Q: The target is Mini-ribonuclease 3: MLQHSGLTLAYLGDALYDLLVREQLIAQGETKVDVLHNRAIQYTSASGQHQAYRLIEPHLTEEEQTIFKRGRNAKTQRKAKNQDLSDYRQATGLEALFGYLYLDNQIERIDELMTMIMEDQ

The starting minibinder is: SLSEEERERLREQIEAYKNFLKEKRKHLRRAKRYLKRLRKEAKEFREANPGGGKEEKRRYKRKIENAKGMIEAIREFKVRARRGLRAARAALAQ

The predicted pose of the binder on its target:
């Protein structure tokens, strides 16, 4: 039964972003679980996703910025310190953006943004 | 009866639905492979850290749930696209 999922854009975007990061790392030859995990965290951690947003922010359309802000402003379920909360909110914004782009079938745009993120890191 | 312009639009819609379904089948395979790898990583982590690593174990649990959600979303898109494809084909056949 798949009526309206409780899925927020951020849940979809979290899974998508992590998948894309891990696929690229695997394509580079990484097969050991602990090494793959540690390298992926550099991108998928809240701070890594905040940094990824800084890299792509100048290239976002007004619509994309609006979607990011909606994700950033969503109420968090996790406890966080002040700096960690800022990173967490920015990461949630990024995840919401990727989730939105995927649901809107903007696959080429997703690839373009991922290139900016991973090529510059 | 349908004009030639309307028939051409339906043909374009049919081709668009077919391409969308092809891409979503690819995405579904990728998402299922990703979920399988996450489960393997989570299992190996638990075996290496039987009494510890609670934050990482929780992180794996969240990622597994989100991957299941992604698979569910892809399946829903495929259902919607199949329905649209059927409707467009039925309209063109009139």
């Amino acid at each position: 039964m798949l009526q309206h999922s409780g899925l927020t854009l951020a849940y979809l975007g979290d899974a998508l972003y992590d998948l894309l990061v891990r696929e690229q790392l695997i394509a580079q030859g990484e097969t050991k679980v602990d090494v793959l995990h540690n390298r992926a965290i550099q991108y998928t951690s809240a701070s890594g996703q905040h940094q990824a947003y800084r890299l792509i922010e100048p290239h976002l359309t007004e619509e994309e910025q609006t979607i990011f802000k909606r994700g950033r402003n969503a109420k968090t379920q996790r406890k966080a310190k002040n700096q960690d909360l800022s990173d967490y909110r920015q990461a949630t914004g990024l995840e919401a953006l990727f989730g939105y782009l995927y649901l809107d079938n903007q696959i080429e745009r997703i690839d373009e943004l991922m290139t900016m993120i991973m090529e510059d890191q | 009866s349908l004009s030639e312009e309307e028939r051409e639009r339906l043909r374009e819609q049919i081709e668009a639905y077919k391409n969308f379904l092809k891409e979503k089948r690819k995405h579904l395979r990728r998402a299922k492979r990703y979920l399988k790898r996450l489960r393997k990583e989570a299992k190996e982590f638990r075996e290496a850290n039987p009494g510890g690593g609670k934050e990482e174990k929780r992180r794996y649990k969240r990622k597994i749930e989100n991957a299941k959600g992604m698979i569910e979303a892809i399946r829903e898109f495929k259902v919607r696209a199949r329905r649209g494809l059927r409707a467009a084909r039925a309209a063109l056949a009139q």

What is the site like?

A: It is mostly helical. Target Y11, L12, A15, L16, L19, Y102 and L103 offer nonpolar surface, alongside charged D14, D18, R22 and E23. Two binder helices lie against it. Every structure and effect on binding described here is computed rather than measured.

Q: Call the best design at each point the parent. What does R37->L do to the starting parent?

A: Binder R37, in the first helix, rests against target I26. The substitution is expected to help greatly. Leucine contacts target R22 instead, and may benefit from removing a positive charge near that arginine. This mutant becomes the parent.

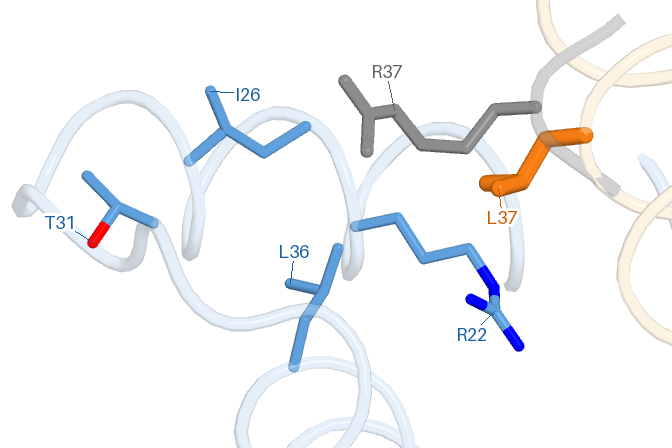
R37->L near target R22 and I26, with the old side chain gray, the new one orange and target residues blue. The close-ups each come from a single predicted structure, whose polar contacts are dashed; the text counts only contacts that most of the models share.

Q: What about L37->S/N66->W?

A: Binder L37 touches target R22, while N66, in the second helix, touches target Y11 and hydrogen-bonds to D14. The pair is predicted to be very harmful. No reliable complex emerges, so lost packing and crowding by tryptophan are only possible explanations.

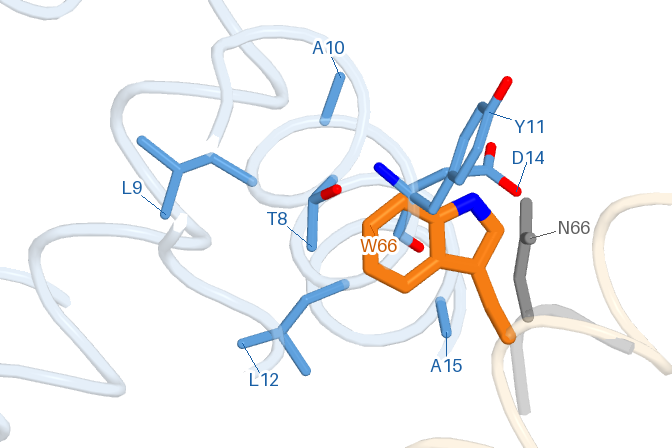
N66->W overlaid on the parent's pose, near target Y11, L12 and D14.

Q: And F20->Q/H27->I, in the first helix?

A: Binder F20 grazes target N105, and H27 contacts target Y102 and I107, hydrogen-bonding to the tyrosine. These changes are expected to hurt. Glutamine meets target N105 and isoleucine meets L19 and Y102, but the histidine's hydrogen bond goes, as does binder F77's packing on target Y102 and L103. Either loss could matter.

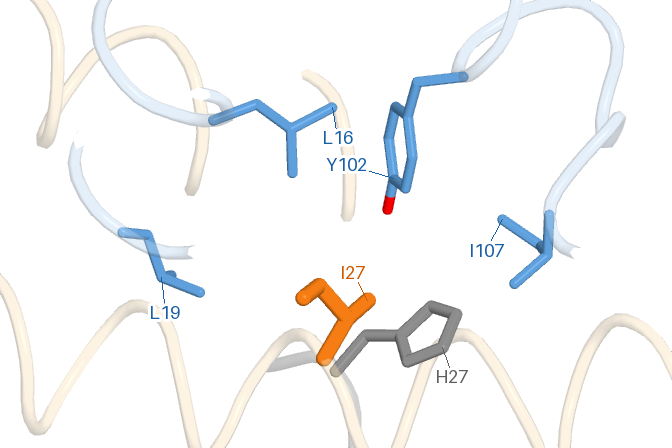
H27->I with target L19, Y102 and I107.

Q: How does K63->L/A67->I fare?

A: In the second helix, K63 forms salt bridges with target D14 and D18, and A67 just reaches target A15. The mutant is predicted to be very harmful and cannot be placed with confidence. Leucine cannot pair with the acids, and isoleucine may need more room than is available.

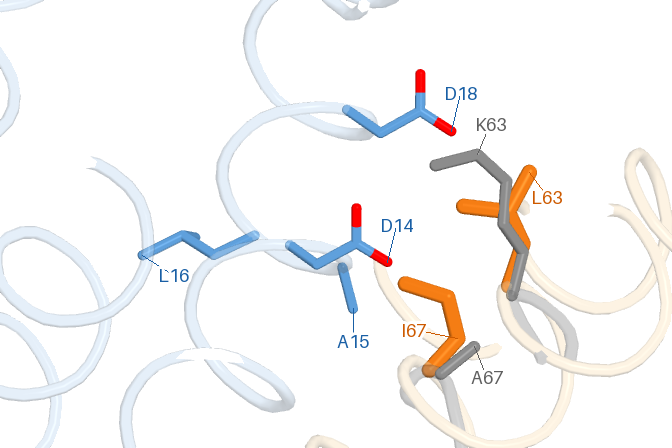
K63->L/A67->I overlaid on the parent's pose, beside target D14, A15 and D18.

Q: What happens with R62->L/I74->V?

A: Both lie in the second helix, R62 near the like charge of target R78 and I74 against target Y102. Together they are expected to hurt. Leucine finds no steady contact, valine still touches Y102, and binder K63 loses its bridge to target D14. That loss or the smaller valine may be responsible.

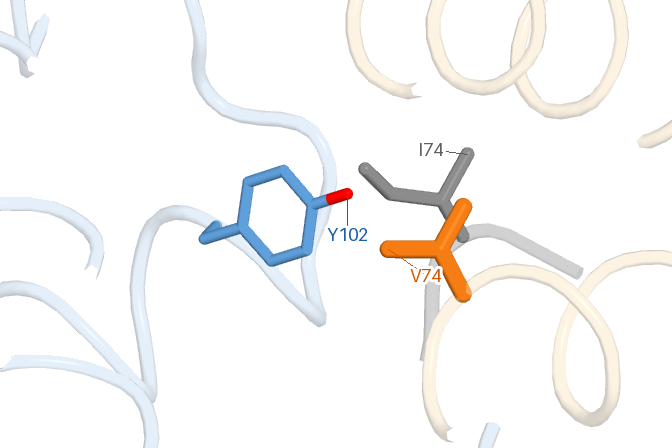
I74->V beside target Y102.

Q: And Y34->A/E41->A?

A: In the first helix, Y34 lies across target A15, D18, L19 and R22 and hydrogen-bonds to D18, while E41 pairs with target R22. This is expected to hurt badly. The modelled placement is uncertain, but alanines could supply neither polar interaction and little of the packing.

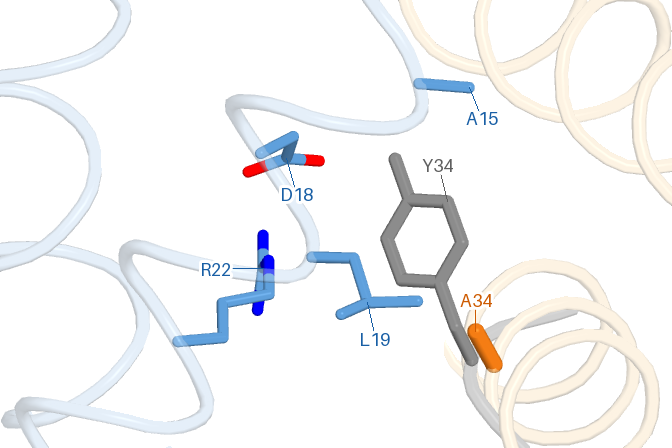
Y34->A overlaid on the parent's pose, with target A15, D18, L19 and R22.

Q: What about R9->T/Y34->F?

A: Binder R9 has no lasting target contact, whereas Y34 has that packing and hydrogen bond. The combination is predicted to be very harmful, with no dependable pose. Phenylalanine keeps the ring but lacks the hydroxyl, which suggests the bond to target D18 matters, though R9->T could contribute.

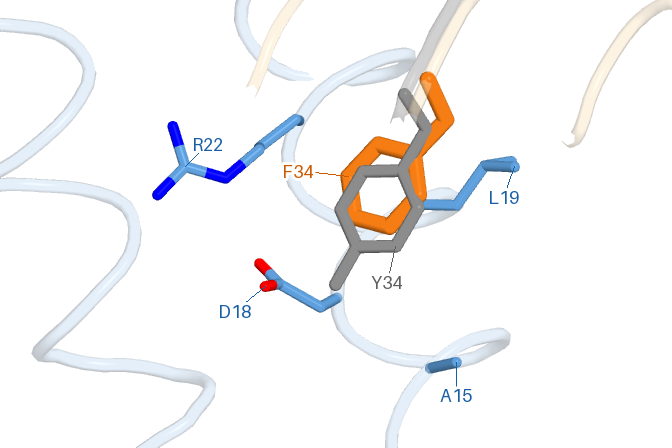
Y34->F with target A15, D18, L19 and R22.

Q: What does N66->F do alone?

A: It replaces the asparagine that touches target Y11 and bonds to D14, and is expected to hurt severely. No convincing complex results. As with tryptophan, a large ring may not fit here, and it also gives up the hydrogen bond.

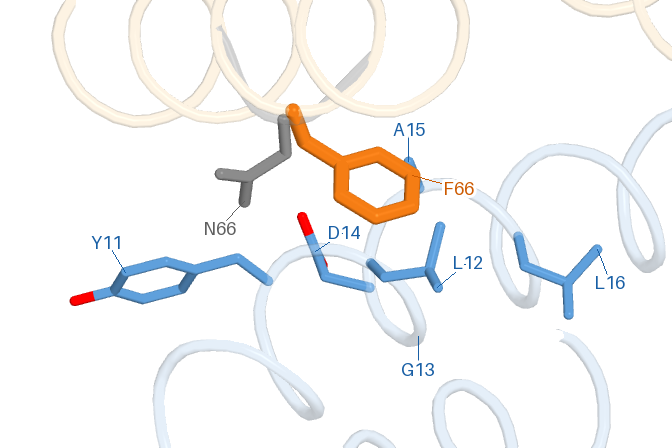
N66->F overlaid on the parent's pose, near target Y11, D14 and A15.

Q: And R62->Y/N66->G?

A: Binder R62 sits near target R78, and N66 contacts target Y11 and D14. This mutant is predicted to be very harmful too, and its position is unresolved. Glycine cannot crowd the site, so the lost hydrogen bond, a less stable helix or the new tyrosine are likelier causes.

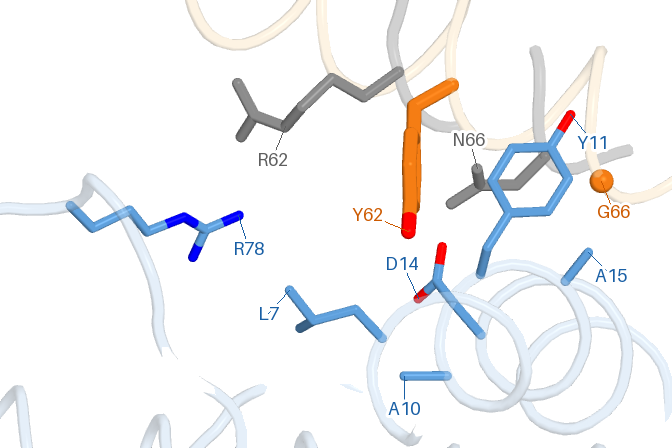
R62->Y/N66->G with target Y11, D14 and R78.

Q: How about N66->G/G69->L?

A: Binder N66 has those same contacts, while G69, a turn along, has no steady partner. The pair is predicted to be helpful and is carried forward. Leucine reaches target T8 and L12, and the new glycine skims Y11, L12 and A15. The asparagine's hydrogen bond thus appears dispensable here, perhaps because leucine adds packing and favors a helix.

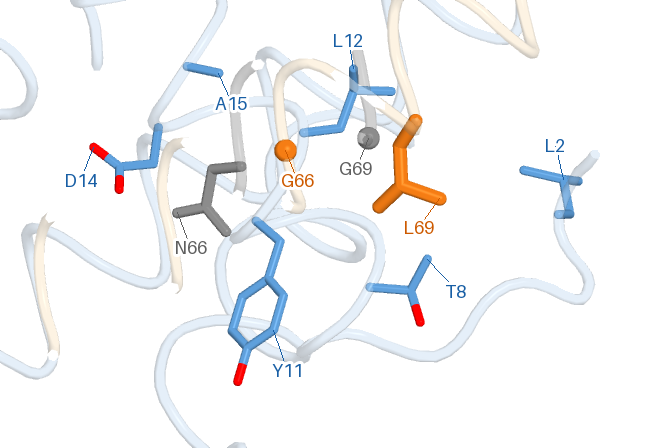
N66->G/G69->L with target T8, Y11, L12 and A15.

Q: What does I74->H do to this parent?

A: Binder I74 leans on target Y102. Replacing it is expected to hurt. Histidine makes no steady contact, and binder A73 also loses touch with Y102, suggesting that this spot prefers a nonpolar side chain.

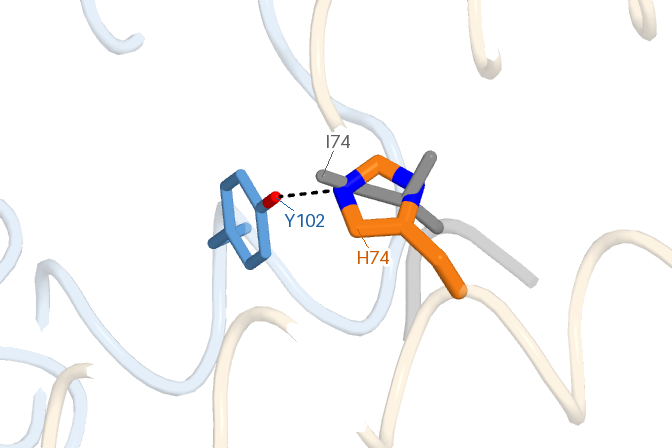
I74->H beside target Y102.

Q: And R59->Q/K63->H?

A: In the second helix, R59 is close to target R78, while K63 bridges to target D14 and touches A15 and D18. These substitutions are predicted to be very harmful. The binder shifts, and glutamine has no stable partner. Histidine touches both acids and hydrogen-bonds to D14 but, being mostly neutral, probably replaces lysine poorly.

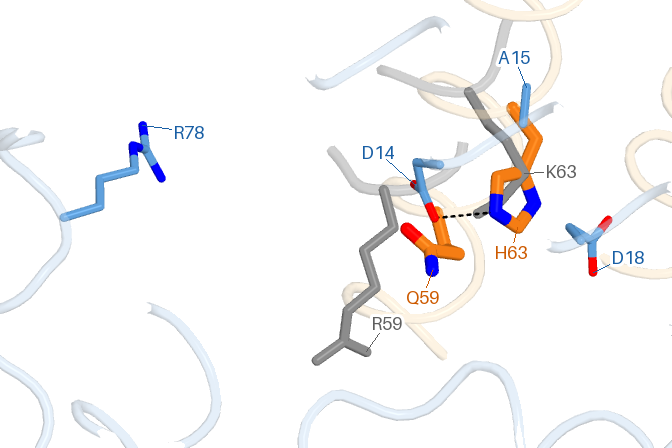
R59->Q/K63->H with target D14, D18 and R78.

Q: What about Y34->I/L69->E?

A: Binder Y34 now hydrogen-bonds to target D18 and the backbone of A15, and lies against both and L19. Binder L69 covers target T8 and L12. The mutant is expected to hurt greatly and lacks a trustworthy pose. Isoleucine cannot make those hydrogen bonds, and glutamate would put charge by a nonpolar patch, so either could be at fault.

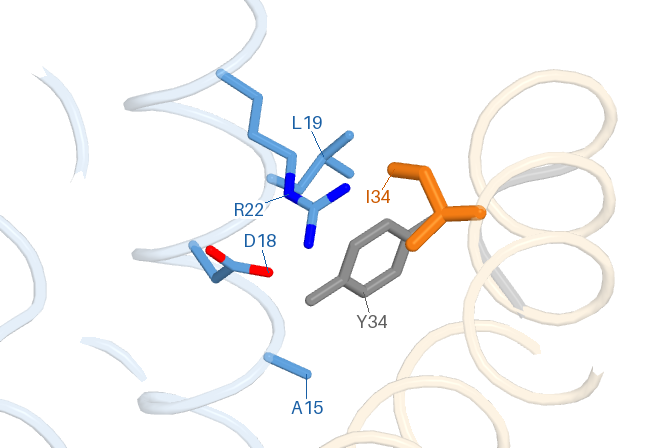
Y34->I overlaid on the parent's pose, with target A15, D18 and L19.

Q: How does K63->R/M70->L fare?

A: Binder K63 pairs with target D14, and M70 spans target L12, A15, L16, L19 and Y102. This pair is expected to help, giving a new parent. Arginine bridges to both D14 and D18 despite nearing target R22, and leucine retains L12, L16 and Y102. Binder H27 also regains a hydrogen bond to Y102. The added salt bridge is a plausible reason, but neither substitution is isolated.

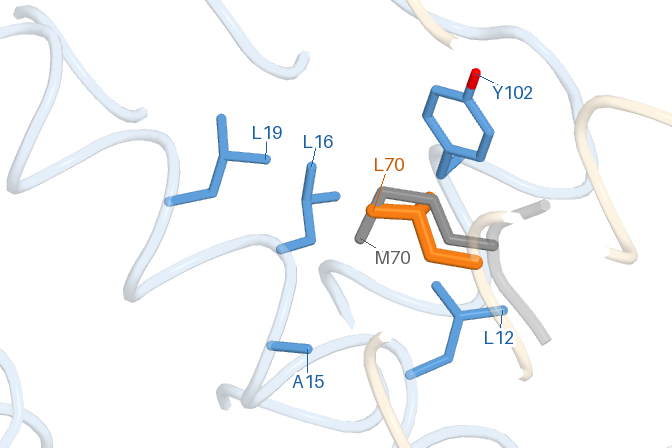
M70->L among target L12, A15, L16, L19 and Y102.

Q: And K24->L/L37->I?

A: In the first helix, K24 hydrogen-bonds to target N105, and L37 now only brushes target R22. The result is predicted to be very harmful. The binder sits differently, with L24 on target L19 and I37 lacking a steady contact. Trading a polar contact for a nonpolar side chain may favor that other arrangement.

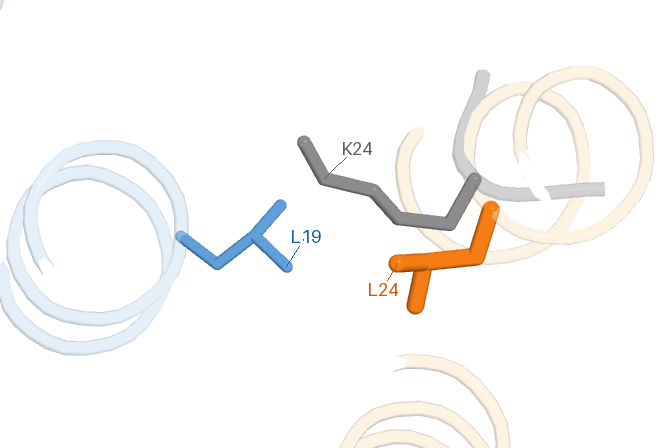
K24->L near target L19, with the parent overlaid on the new pose.

Q: What happens with F20->L/L69->A?

A: Binder F20 rests on target N105, and L69 on target L12. The pair is predicted to be harmless but no better, so the parent stays. Both contacts become faint, while binder K24 gains a hydrogen bond to target Y102. That may compensate, or bulk at these positions may matter little.

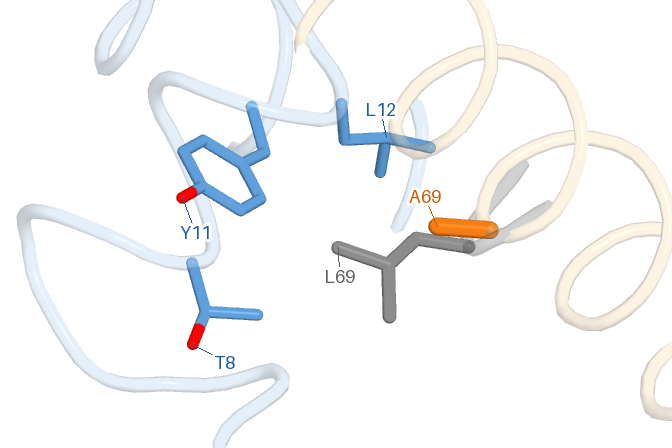
L69->A with target T8, Y11 and L12.

Q: What about L70->N/I74->Y?

A: Binder L70 contacts target L12, L16 and Y102, and I74 also meets Y102. Changing both is expected to hurt badly. No reliable placement is found. Asparagine probably suits this nonpolar surface poorly, and tyrosine may be too large.

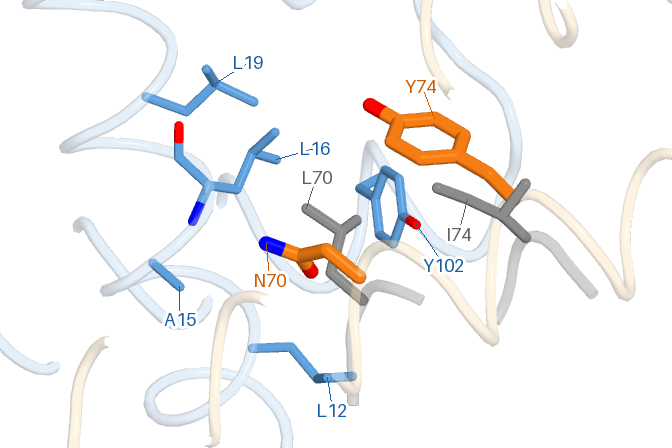
L70->N/I74->Y with target L12, L16 and Y102.

Q: And L38->R/R59->E?

A: Binder L38, in the first helix, lightly touches target D18, and R59 now has no steady contact. The mutant is predicted to be very harmful. The new arginine bridges to D18 but approaches target R22, while glutamate finds no partner. Binder R63 loses its packing on D18, so the arginines may compete, though the contacts do not clearly explain so large an effect.

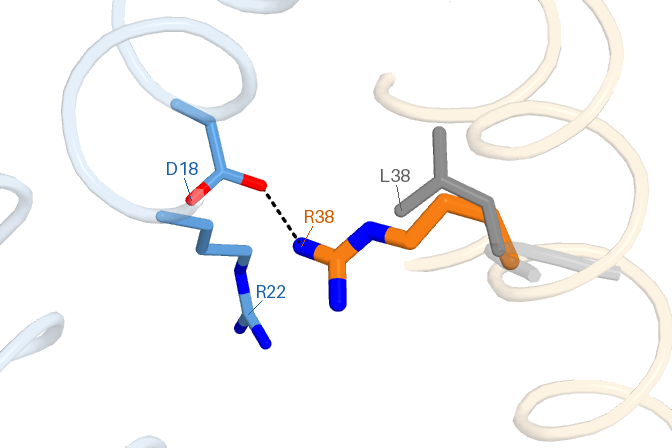
L38->R with target D18 and R22.

Q: Which design comes out best overall?

A: The one carrying R37->L/K63->R/N66->G/G69->L/M70->L, which together are expected to help greatly relative to the start: SLSEEERERLREQIEAYKNFLKEKRKHLRRAKRYLKLLRKEAKEFREANPGGGKEEKRRYKRRIEGAKLLIEAIREFKVRARRGLRAARAALAQ

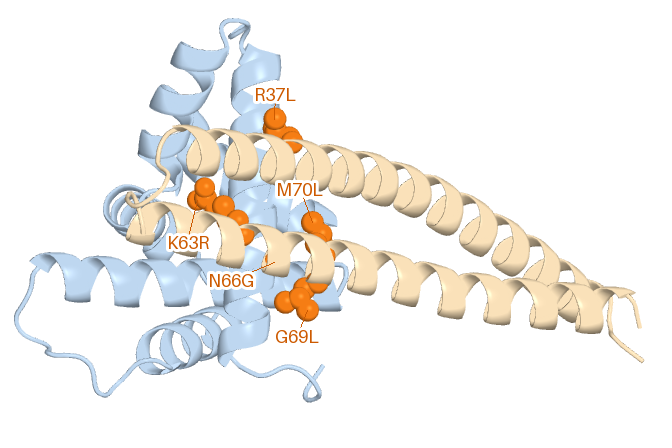
The final complex, with the target pale blue, the binder pale orange and the substituted side chains as orange spheres.

Q: What does this target want from a binder?

A: The predictions favor aliphatic side chains at binder positions 70 and 74, here leucine and isoleucine, over the patch formed by target L12, L16 and Y102, with binder F77 extending to target L103. They also favor matched polar partners: binder Y34 for target D18, a positive residue at 63 for target D14 and D18, and binder H27 and K24 for target Y102 and N105, respectively. Binder R30 and E41 add salt bridges to target E23 and R22.

Leucine is preferred to arginine at binder position 37. Glycine at 66 is favored when introduced with leucine at 69, although alanine at 69 is later tolerated alongside F20->L. The predictions argue against large rings at 66, polar residues at 70 or 74, and arginine at 37 or 38 near target R22. Most of these preferences come from paired substitutions, so the individual assignments are tentative.